An arginine projects from one helix of the target, offering a positive charge beside a patch of hydrophobic and aromatic side chains. The target is a MIP18 family-like domain-containing protein from the TACK group of archaea, and the binder is a nanobody. Nothing here comes from a laboratory: every structure is modelled, and every effect is judged from the predicted interface.

Target: MPNFRCVGVGVNREEIKRKVIEALKEVYDPEIPVDVYNLGLVYDINVDDEGNVKVVLGATAPGCPVAYMIVAQAEEAIRRKVPEAKNVQVELDLYRPWDPRRITKEGREKLKALYGYDIVEEMIKRMGLDSDNQQGA

Starting nanobody: QVQLVESGGGLVQVGGSLRLSCVVSGSKFILGDMGWYRQAPGKRREMVADIIFSVLPSYAGSVKGRFTISRDNAKKTSYLQMNNVKPEDTGVYYCRLPEKGDYWGQGTQVTVSS

Numbering runs sequentially along each chain, not by an antibody scheme. Substitutions are always in the binder, and each variant is built from and compared with the reference, the best design so far.

## Variant 1

What do L31→M, D33→W, D50→E and I51→E do together? They are predicted to be harmless, with no real gain. Binder position 33 gives up its contacts with target Y115 and Y117 to lie against target E122, while E50 preserves the salt bridge to target R126. Binder F53 and E99 pick up those tyrosines, perhaps offsetting the loss. The starting design remains the reference.

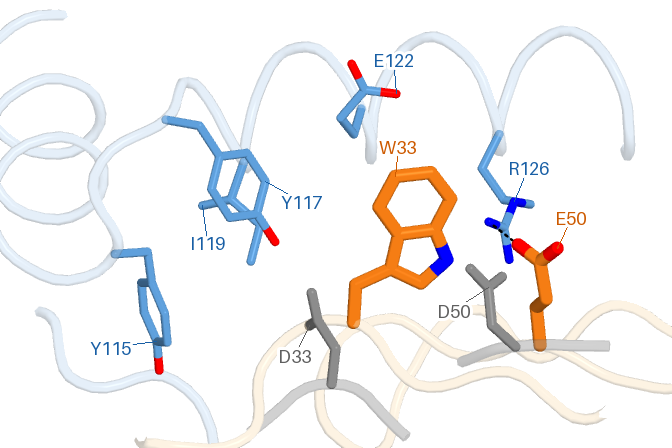
D33→W and D50→E near target Y115, Y117, E122 and R126, with old side chains gray, new ones orange and target residues blue. These views use one predicted model apiece and draw its polar contacts as dashes; some don't hold up in repeat predictions, and the text doesn't count them.

## Variant 2

How does the binder take L31→R with I52→Y? A much weaker binder is expected, with no reliable placement on the target. Binder L31 only grazes the surface, but I52 in CDR2 nestles among target I119, E122, M123 and R126. A tyrosine may be too bulky there, though the arginine could share the blame.

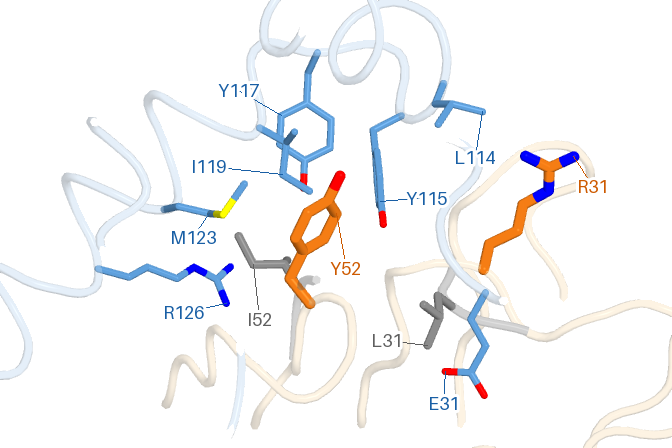
I52→Y and L31→R laid onto the earlier pose, with target E31, Y115, I119, M123 and R126.

## Variant 3

What follows from L31→I, I51→G, L56→Y and S58→D? The set is predicted to be harmful, and the docking becomes uncertain. In the reference, binder L56 lies against target M123 and M127, and S58 against target R126. Tyrosine might crowd the methionines, or glycine might loosen CDR2, but the contacts cannot single out a cause.

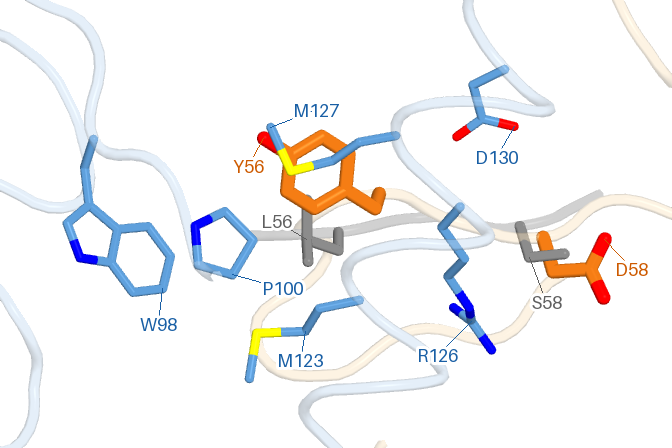
L56→Y and S58→D laid onto the earlier pose, near target M123, R126 and M127.

## Variant 4

Each of D50→E, I52→V, F53→Y and L56→I is conservative, so what is their sum? It is predicted to be very harmful, leaving no dependable pose. Binder F53 normally sits among target I32, T60, W98, I119 and M123. Adding a hydroxyl in that largely nonpolar setting, while reshaping the neighbouring hydrophobic side chains, may spoil a close fit.

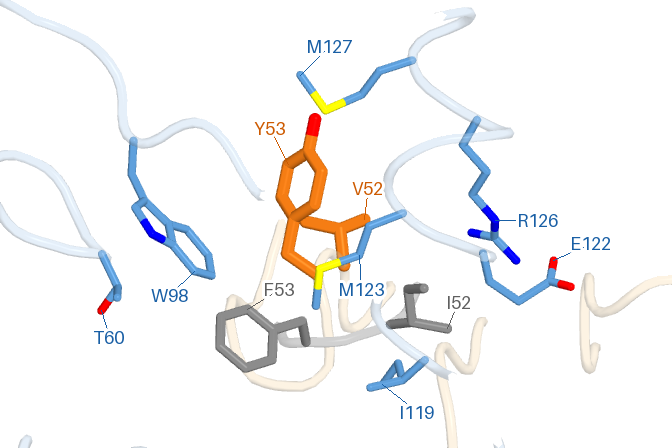
F53→Y and I52→V with target T60, W98, I119, M123 and R126.

## Variant 5

Where do F29→Y, L31→G, D50→E and I52→S lead? This variant is expected to bind far more weakly, and the model cannot settle its position. Binder F29 and L31 have little contact to lose, and E50 is tolerated in variant 1. Suspicion therefore falls on serine, which would cover less of target I119 and M123 than isoleucine does.

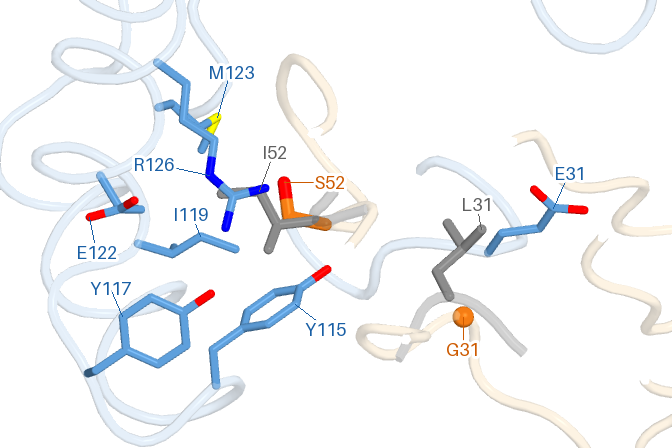
I52→S and L31→G laid onto the earlier pose, with target Y115, I119, M123 and R126.

## Variant 6

What comes of D33→E with I51→D? The pair is predicted to be helpful and becomes the reference. Binder E33, in CDR1, retains the hydrogen bond to target Y117 and trades packing on Y115 for a salt bridge to R126, plausibly through its longer reach. D51, like the isoleucine, only brushes that arginine. Binder F29 also meets target L114, and F53 shifts from target W98 toward P33 and Y115.

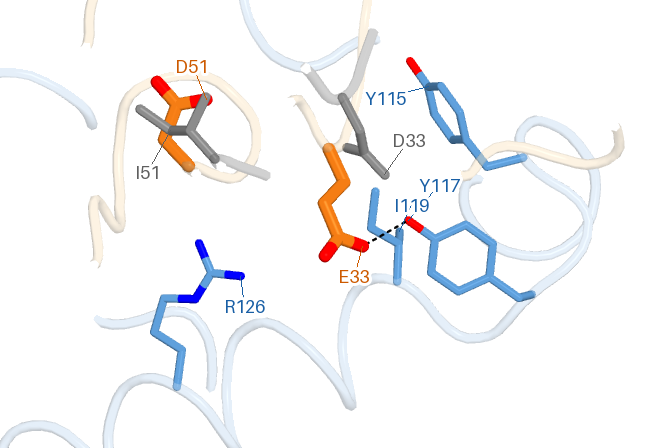
D33→E and I51→D near target Y115, Y117, I119 and R126.

## Variant 7

How do G32→L, V55→L, S58→Q and K100→V fare? They are predicted to be strongly harmful, and no convincing complex emerges. In the reference, binder G32 skims target Y115 and I119, V55 meets target T60, S58 meets target R126, and K100 rests on target Y115 and G116. Any of these contacts could be disturbed.

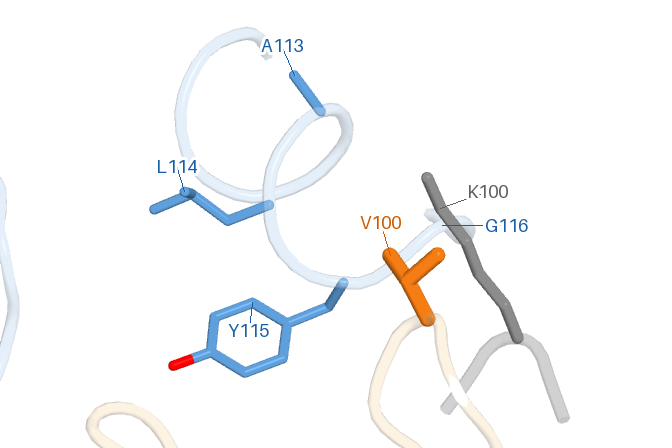
K100→V beside target A113, L114, Y115 and G116.

## Variant 8

What does G32→M do alone? It is expected to give a much weaker binder, without a trustworthy pose. The glycine's light contact with target Y115 and I119 may mean there is no room for a side chain. Alternatively, CDR1 may need a backbone shape that glycine readily adopts.

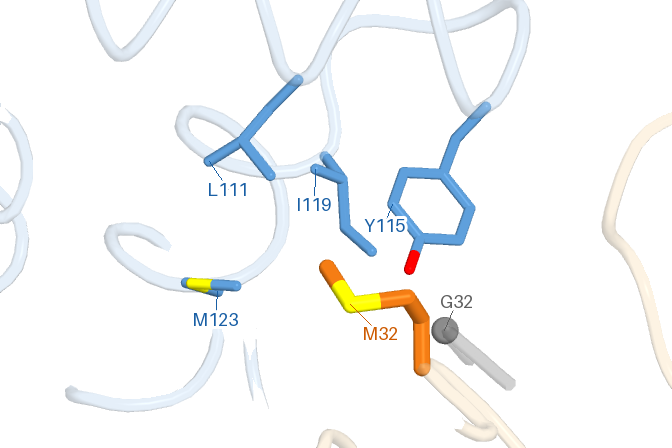
G32→M with target L111, Y115, I119 and M123.

## Variant 9

And the aromatic option, G32→Y? This too is predicted to be very harmful, with the binder's placement unresolved. A ring could in principle stack on target Y115, but the similar results for a flexible chain and a rigid ring suggest that losing glycine is the problem.

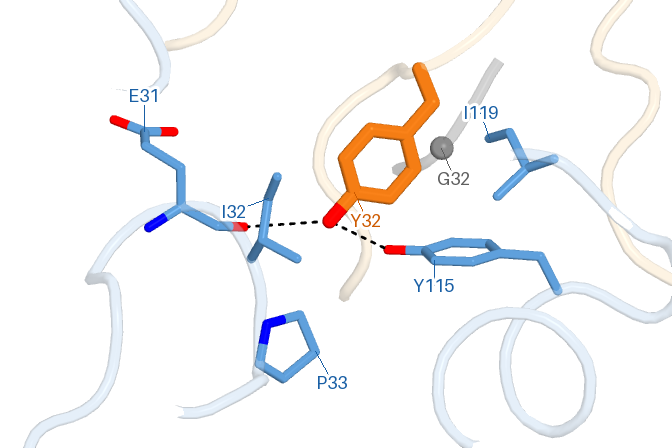
G32→Y near target I32, P33, Y115 and I119.

## Variant 10

What happens with I30→R, S54→N, S58→D and K100→R? A stronger binder is expected, and all four carry forward. Binder R30 keeps the isoleucine's contacts with target E31 and Y115 and adds hydrogen bonds to the backbone of target P30 and E31. D58 adds a salt bridge to target R126, while N54 just reaches target E31. In CDR3, R100 replaces lysine's packing with hydrogen bonds to the backbone of target A113 and Y115. Arginine suits exposed backbone carbonyls, though no single substitution can claim the gain.

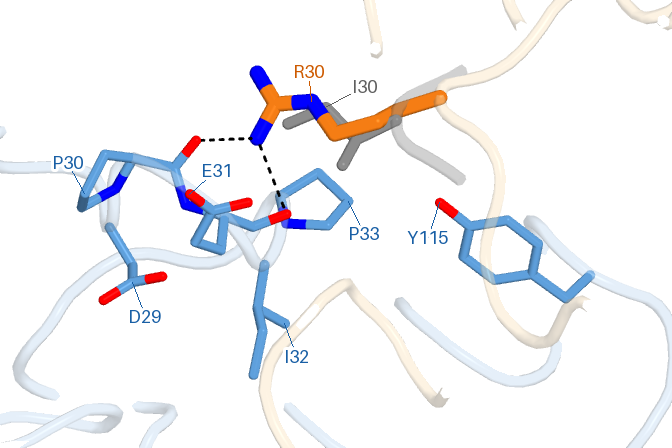
I30→R beside target D29, P30, E31 and Y115.

## Variant 11

What is the effect of R30→W, D50→E, V55→R and R100→S? The prediction is that they are harmless but no better, so the reference stands. Binder W30 lies along target P30, E31 and P33, and R55 gains a salt bridge to target E31 and hydrogen bonds to T60. However, S100 loses the bond to target A113, and D58 its salt bridge to target R126. Gains and losses may cancel.

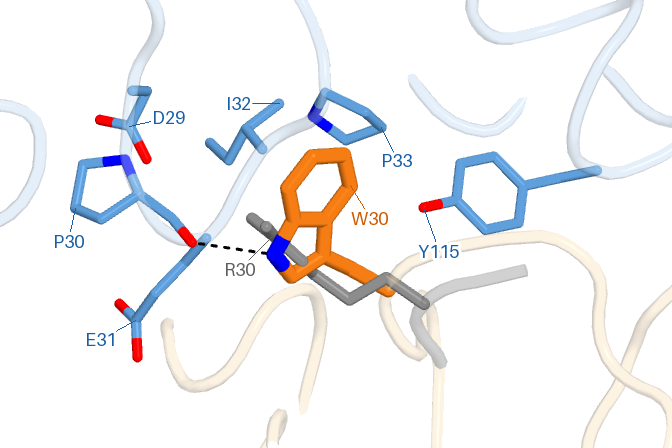
R30→W beside target P30, E31, P33 and Y115.

## Variant 12

How does the interface respond to G32→F, D50→M, F53→I and V55→Y? Binding is expected to be far weaker, and the pose is in doubt. Replacing binder G32 might suffice, given variants 8 and 9. In addition, methionine cannot form D50's salt bridge to target R126, and isoleucine lacks the ring that F53 sets among target I32, Y115 and M123.

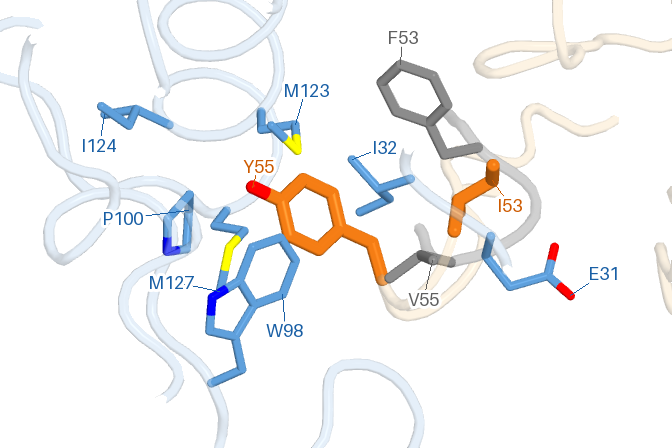
F53→I and V55→Y near target E31, I32, W98 and M123.

## Variant 13

What about P98→R by itself, in CDR3? It is predicted to be helpful and joins the reference. The proline hardly reaches target Y117, whereas arginine lies against it, as suits a flat cationic group beside an aromatic ring. Binder F29 also gains target Y115, and R30 bonds to the backbone of target D29, so part of the benefit may be indirect.

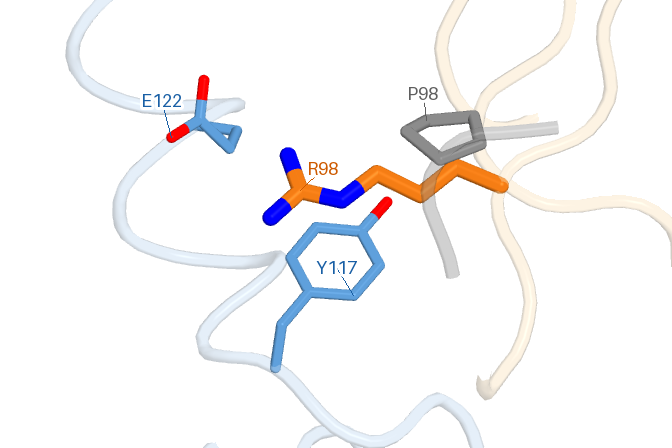
P98→R with target Y117 and E122.

## Variant 14

What does L56→P do to CDR2? It is predicted to be harmless, without improving on the reference, which stays. Proline loses leucine's packing on target M123 and M127 and its backbone hydrogen bond to target R126. Binder E33 also lets go of target Y117, while F29 and R30 rearrange along target E31 to P33. The contacts do not readily explain why this costs so little.

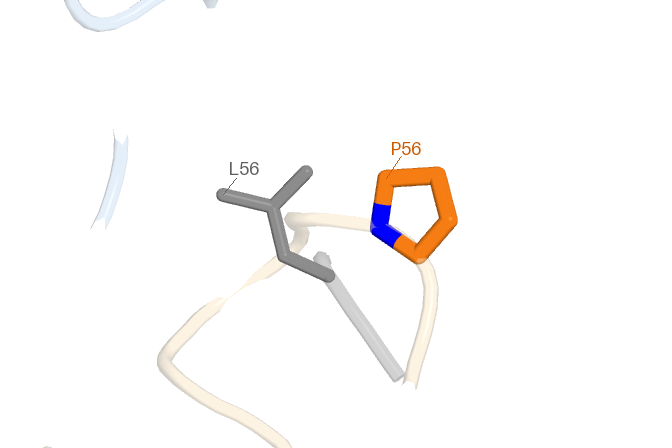
L56→P, with the old binder laid onto the new pose and no target residue close enough to draw.

## Variant 15

What results from L56→V, P57→I, E99→G and D102→E? The variant is expected to be a stronger binder and becomes the reference. Binder V56 lies against target M123, R126 and M127, without leucine's backbone hydrogen bond, and V55 now reaches M123. I57 and E102 make no lasting contact, and G99 only skims target Y115 and Y117. Better hydrophobic packing may contribute, but binder R96 also nears the like-charged target R126, and the cause remains unclear.

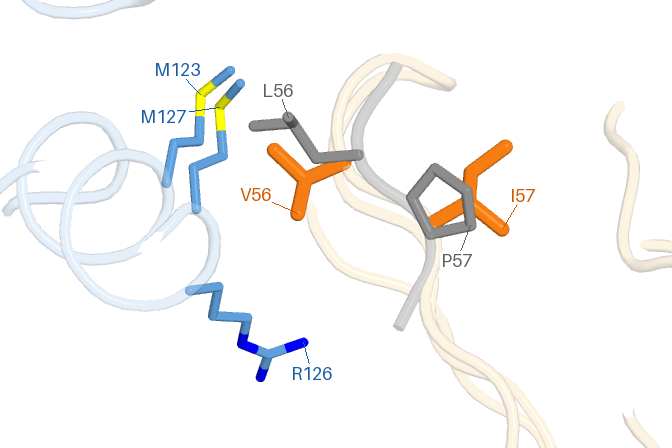
L56→V and P57→I near target M123, R126 and M127.

## The resulting design

Variant 15 is the best overall, combining its own substitutions with those of variants 6, 10 and 13. Its interface is modelled with confidence, and it is expected to bind much more strongly than the starting nanobody.

Final nanobody: QVQLVESGGGLVQVGGSLRLSCVVSGSKFRLGEMGWYRQAPGKRREMVADDIFNVVIDYAGSVKGRFTISRDNAKKTSYLQMNNVKPEDTGVYYCRLRGRGEYWGQGTQVTVSS

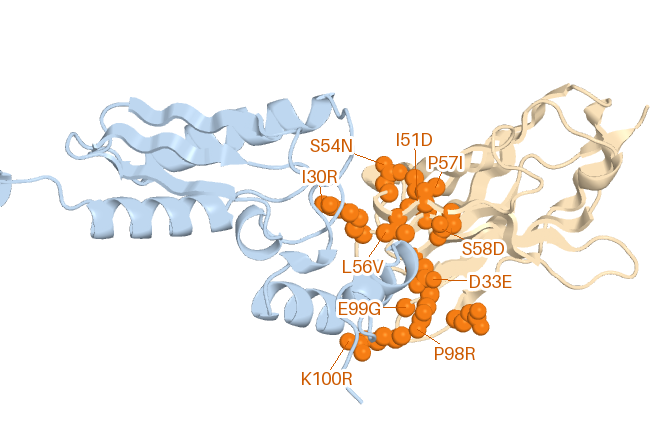
The whole final complex, with the target pale blue, the binder pale orange and side chains that differ from the start as orange spheres.

## What this target wants

The predictions favor acidic side chains at binder positions 33 and 50, facing target R126, with E33 also bonding to Y117. They favor hydrophobic I52, F53, V55 and V56 in the binder, covering target I32, I119, M123 and M127, although positions 55 and 56 tolerate other choices. At the edges, they favor binder R98 against target Y117, and R30 and R100 bonding to exposed target backbone, though these two are replaceable.

The clearest thing to avoid is a large side chain in place of binder G32. Changing I52 or F53 also looks risky: every variant that does so is predicted to be much weaker, although each carries other substitutions too.